# Antibody Fv design against a glycosyl hydrolase

The target is a glycosyl hydrolase family 65 protein from Streptomycetaceae, possibly a single domain: MAGAVDLLQRCYTGLEVRGDALWLDPHLPSALGRLELDLRYRGHWGLVIAVDRRTVTVSLSEDRQEPIRIRLRGTEATIRPGETRHFHL

The starting Fv, with heavy (HC) and light (LC) chains each numbered sequentially: VH: EVQLVESGAEVKKPGSSVKVSCMASGGTFSTGPFSWVRQAPGQGLEWMGGIDVEYGTPNYAQKFQGRVTITADASTSTVYMELSSLRSEDTAVYYCARILILQLIFRTLFLLDVWGQGTTVTVSS VL: QSALTQPASLSGSPGQSITISCSGSSSNVGFFGRVSWYQQHPGKAPKLIIYDASKRPSGVSDRLSGSKSGTTASLTISGLQAEDEADYYCSSRKVGLKFVFGGGTKLTVL

All structures and binding effects here are computed predictions, not experimental findings.

## CDR-H3 and CDR-L3

The first variant is HC Q103->R + F106->V. Q103 only grazes the target, while F106 rests against target L32 and L35 and hydrogen-bonds backbone to backbone with E36. The pair is expected to help and becomes the template, the design that further mutations build on. R103 forms a salt bridge with target D6, a plausible source of the gain, and V106 keeps the L32 contact and backbone bond.

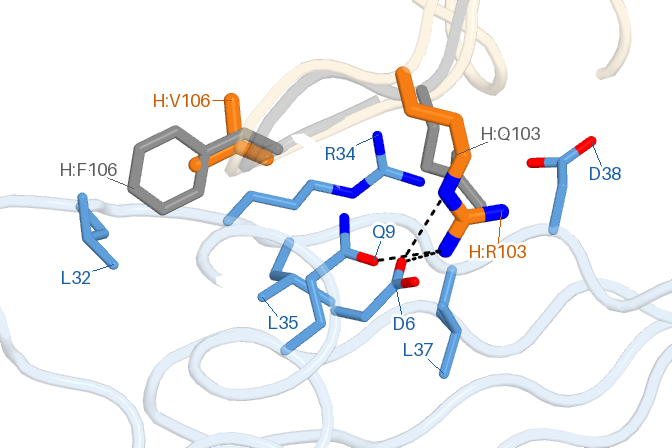
HC Q103->R + F106->V near target D6, L32 and L35, with old side chains gray, new ones orange and target residues blue. In every panel, a dashed line is a polar contact in that particular model; the text counts only contacts that most of the models share.

Next comes HC I105->P + T108->H, where the I105 backbone bonds to target Q9 and T108 lies against D38. This is expected to hurt, so the template stays. P105 loses its bond, but H108 gains hydrogen bonds to Q9 and the D38 backbone; the contacts don't readily explain the result.

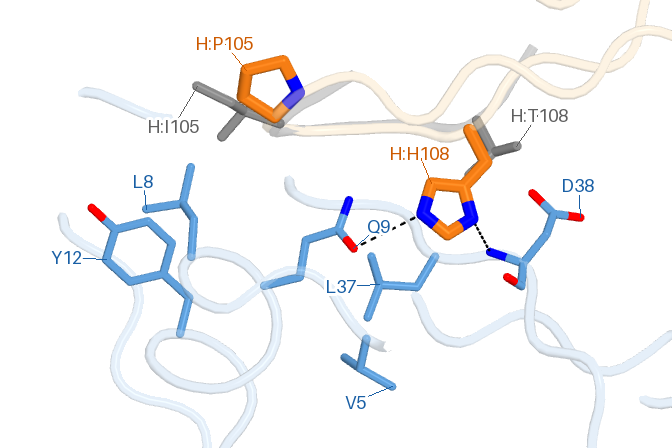
HC I105->P + T108->H near target L8, Q9 and D38.

LC G96->N + L97->K changes a glycine skimming target W45 and G46 and a leucine nestled against W45. The expected effect is to hurt. N96 bonds to target D63, but K97 hardly reaches W45, and HC D52 and E54 lose their salt bridges to target R40. Lysine is probably a poorer partner for this aromatic surface.

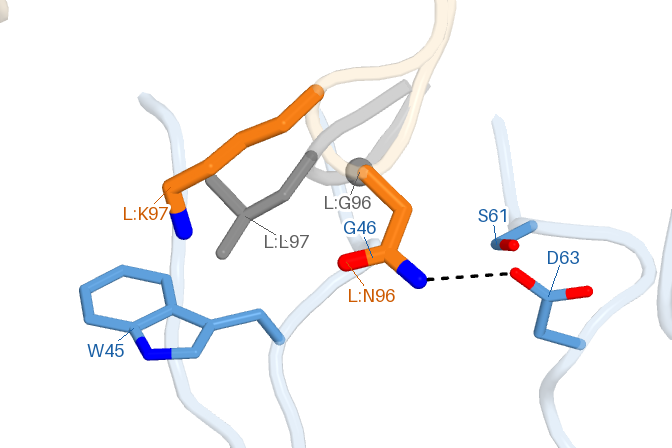
LC G96->N + L97->K near target W45, G46 and D63.

In HC V106->W + LC R93->N, the valine touches target L32 and the arginine pairs with D38. These mutations are also expected to hurt. W106 retains only the backbone bond and N93 has no lasting contact, so either loss could be responsible.

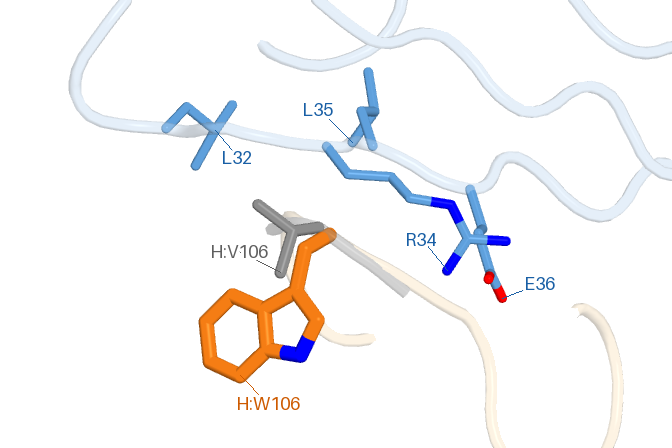
HC V106->W near target L32, L35 and E36.

HC R103->D + LC R93->L replaces the salt-bridge partners of target D6 and D38. It is expected to hurt badly, and no reliable binding mode emerges. Removing both positive charges while placing an acid near D6 likely clashes with this acidic surface.

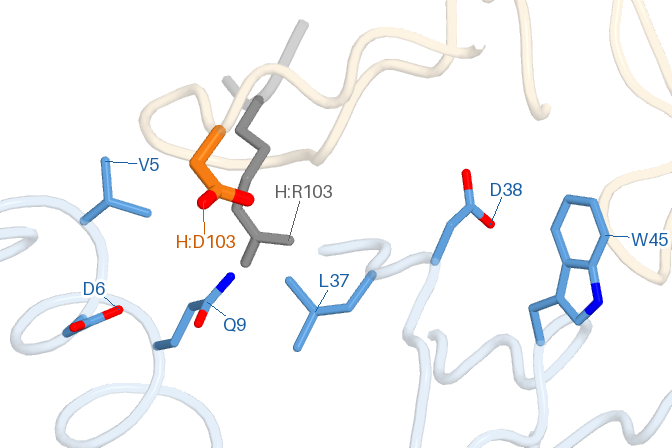
HC R103->D near target V5, D6 and Q9.

HC R103->G + L104->F alters the D6 partner again, plus a leucine whose backbone bonds to target Q9. The variant is expected to hurt. F104 preserves that bond while G103 merely brushes target V5, which points toward the lost charge or added flexibility.

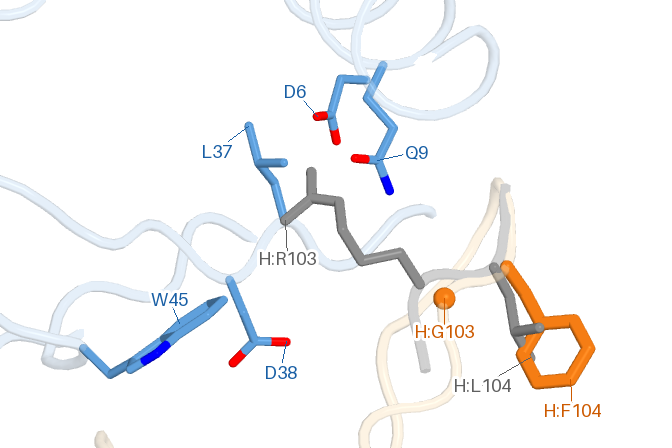
HC R103->G + L104->F near target D6 and Q9.

HC I105->P + T108->H returns, now with LC R93->Y. The old residues contact target Q9 (I105) and D38 (T108 and R93). Together they are expected to help, and all three enter the template. P105 meets target L8, while H108 touches L37 and bonds to Q9 and the D38 backbone. Y93 only grazes D38, yet it alone separates this variant from the second. Perhaps tyrosine accommodates the neighboring histidine better than arginine does.

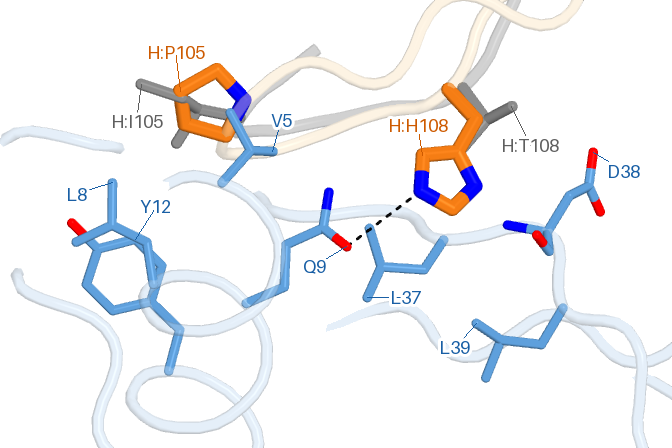
HC I105->P + T108->H near target L8, Q9, L37 and D38.

HC P105->Y + F110->Y + LC R34->F + V95->I spans the interface. P105 touches target L8, F110 touches D38 and W45, LC R34 pairs with E36 and D38, and V95 covers G46 and V48. The set is expected to hurt substantially. Y105 adds contacts, but Y110 leaves W45, F34 makes no steady contact and H108 loses its D38 bond, so blame can't be assigned.

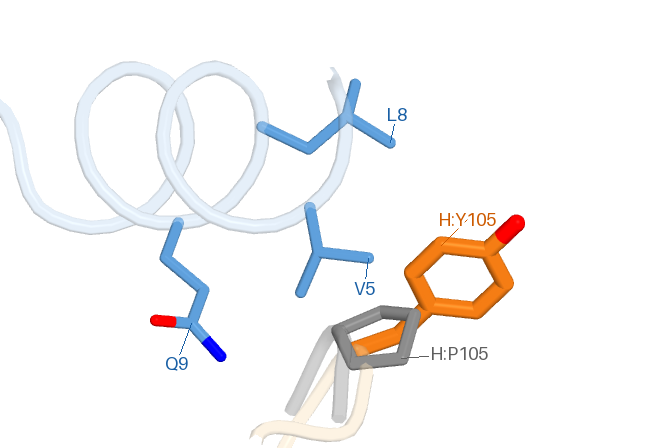
HC P105->Y near target V5, L8 and Q9.

## CDR-H2 and the patch around target R40

HC D52->M + N59->S replaces an aspartate that salt-bridges target R40 and hydrogen-bonds to W45, and an asparagine at the fringe of D63. It is expected to hurt severely, leaving the complex without a dependable pose. Methionine can supply neither of those polar interactions, making it the likelier cause.

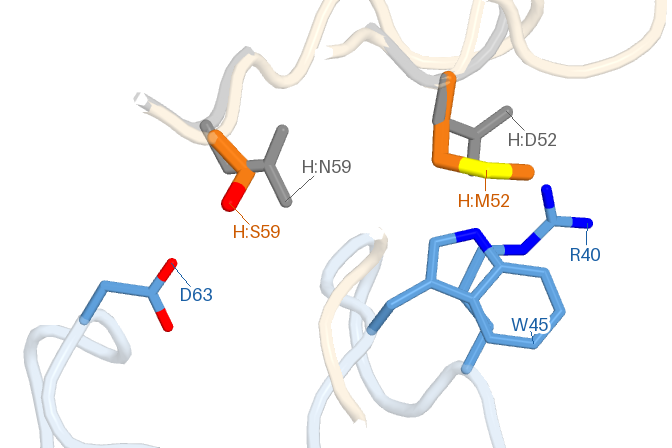
HC D52->M + N59->S laid onto the template's pose, near target R40, W45 and D63.

HC D52->N + Y55->N changes that aspartate along with a tyrosine lying against target R40 and G43. This too is expected to hurt a lot. N55 bonds to the G43 backbone, but HC T57 loses its own bond there and N52 makes only glancing contacts. Aspartate's shape without its charge seems insufficient, though the missing ring may also matter.

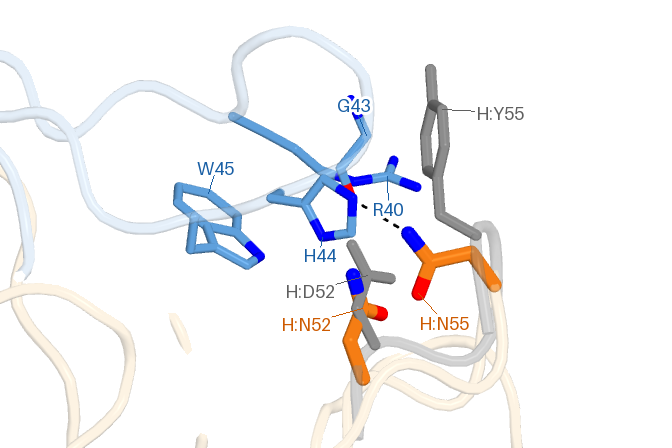
HC D52->N + Y55->N near target R40, G43 and W45.

In HC T57->L + R107->K + LC L97->F, T57 bonds to the target G43 backbone and touches H44, R107 is peripheral, and L97 contacts W45. The combination is expected to hurt greatly. With no trustworthy pose, the cause is uncertain, although leucine lacks threonine's hydrogen-bonding hydroxyl.

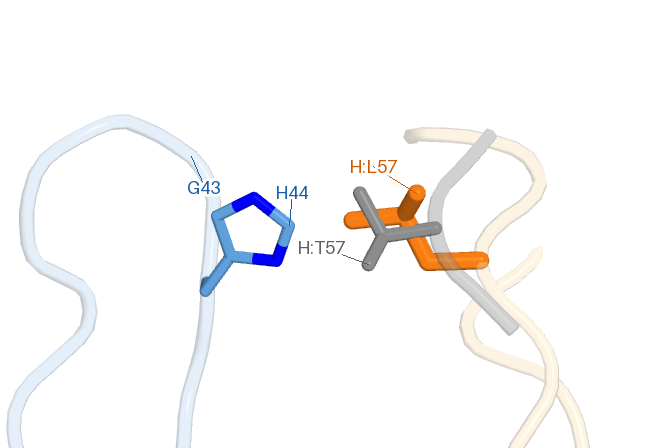
HC T57->L near target G43 and H44.

## Loops around target E36 and D38

HC F110->R + LC R34->H swaps out the ring against target D38 and W45 and the arginine bridging E36 and D38. Expect it to hurt heavily: the model finds no convincing placement. A charged side chain may be a poor substitute for the ring beside W45.

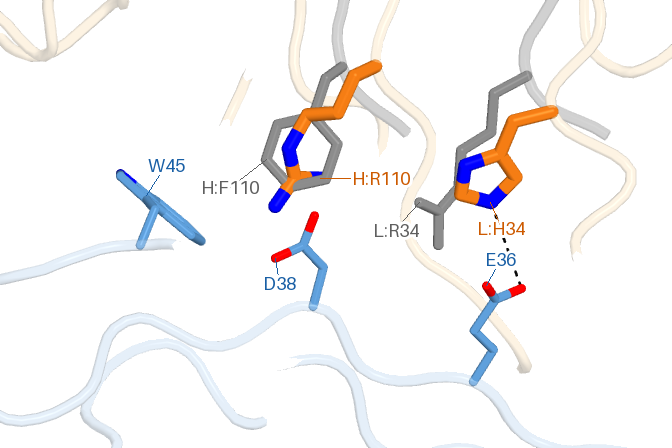
HC F110->R + LC R34->H near target E36, D38 and W45.

The next variant is HC D52->Y + R103->Y + F110->Y + LC V95->L. D52 holds target R40 and W45, R103 now only skims V5 and W45, F110 touches D38 and W45, and V95 covers G46 and V48. It is expected to hurt sharply, again without a settled pose. Losing D52's charge is one candidate, crowding another.

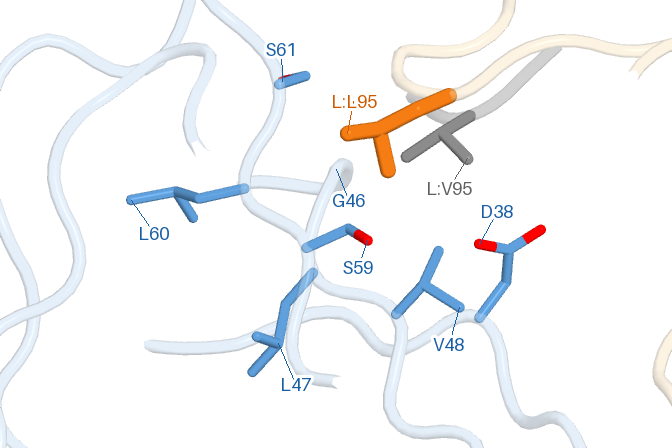
LC V95->L laid onto the template's pose, near target G46, V48 and S61.

HC V106->F + L111->Y + LC Y93->R + L97->F restores the starting residues at 106 and 93. V106 touches target L32 and L35, L111 has no steady partner, Y93 grazes D38 and L97 meets W45. This is expected to hurt considerably. F106 and F97 keep their predecessors' contacts and R93 regains its salt bridge, but H108 loses target Q9 and L37, and LC R34 loses D38. That fits the idea that R93 and H108 are poor neighbors, without proving it.

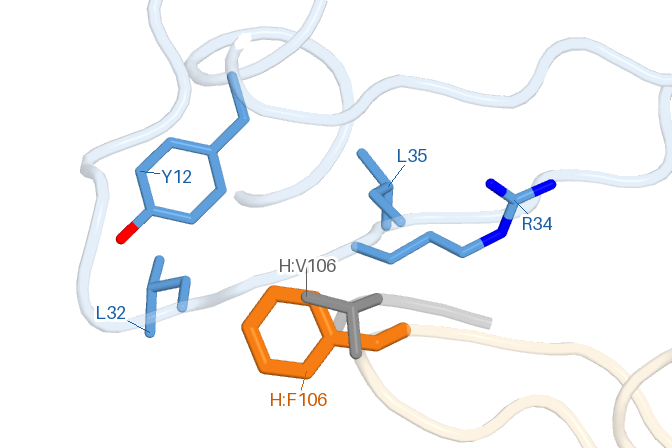
HC V106->F near target Y12, L32 and L35.

HC P105->S + LC R34->N + G96->P changes the contact with target L8, the bridges to E36 and D38, and the glycine beside W45. These mutations are expected to hurt badly, and the docking becomes unreliable. Proline might force a shape that CDR-L3 cannot tolerate.

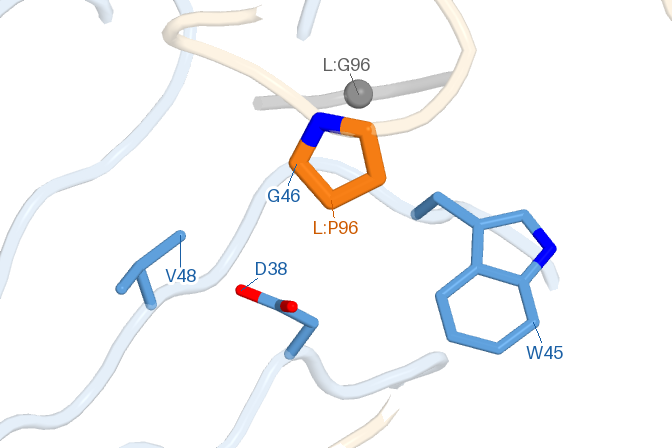
LC G96->P near target D38, W45 and G46.

In HC L111->F + LC F31->L + F32->N + R34->S, only LC R34 starts with steady contacts, to target E36 and D38. The set is expected to help, and it becomes the template. The salt bridges disappear, but LC N32 hydrogen-bonds to target R34 and the LC G96 backbone bonds to D38. A smaller residue at LC 34 may let the loops settle closer, though no mutation is isolated.

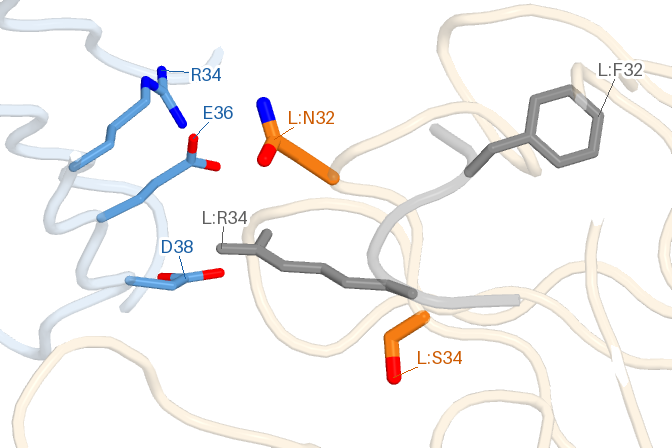
LC F32->N + R34->S near target R34, E36 and D38.

HC D52->I + H108->Y replaces the partner of target R40 and W45 and the histidine linking Q9, L37 and D38. It is expected to hurt severely and yields no credible pose. Both polar networks are probably disrupted.

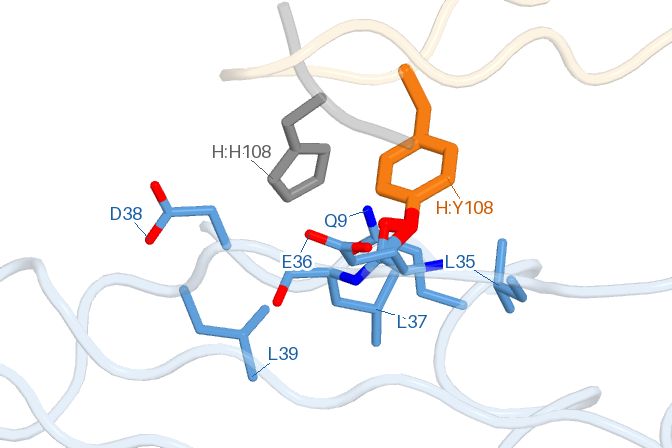
HC H108->Y near target Q9, L37 and D38.

## What this target wants from a binder

The best design carries HC Q103->R + I105->P + F106->V + T108->H + L111->F and LC F31->L + F32->N + R34->S + R93->Y. It is predicted to bind far better than the start, with a confidently modelled interface: VH: EVQLVESGAEVKKPGSSVKVSCMASGGTFSTGPFSWVRQAPGQGLEWMGGIDVEYGTPNYAQKFQGRVTITADASTSTVYMELSSLRSEDTAVYYCARILILRLPVRHLFFLDVWGQGTTVTVSS VL: QSALTQPASLSGSPGQSITISCSGSSSNVGLNGSVSWYQQHPGKAPKLIIYDASKRPSGVSDRLSGSKSGTTASLTISGLQAEDEADYYCSSYKVGLKFVFGGGTKLTVL

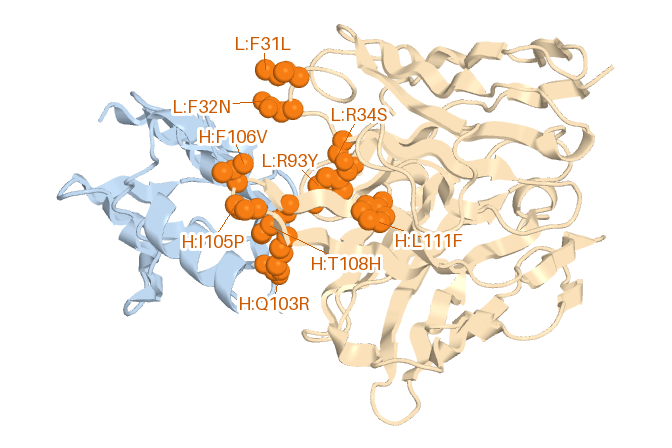
The final complex, with the target pale blue, the binder pale orange and side chains that differ from the start as orange spheres.

The predictions favor acids at HC 52 and 54 facing target R40, with HC Y55 and T57 alongside G43. They favor nonpolar side chains around target W45 (HC I101, F110 and LC L97), LC V95 over V48, and LC K98 opposite D63.

In CDR-H3, the preferred arrangement has backbone bonds from 104 to target Q9 and from 106 to E36, with valine at 106 against L32 and L35. HC H108 is favored together with LC Y93, which hydrogen-bonds to target D38 in the final model. LC G96 also bonds to D38, and LC N32 to target R34.

The predictions argue against replacing HC D52, putting an acid at HC 103, or adding positive charge beside target W45, although each was tried only alongside other mutations. Salt bridges alone are a poor guide: the best design gives up those from LC R34 and R93.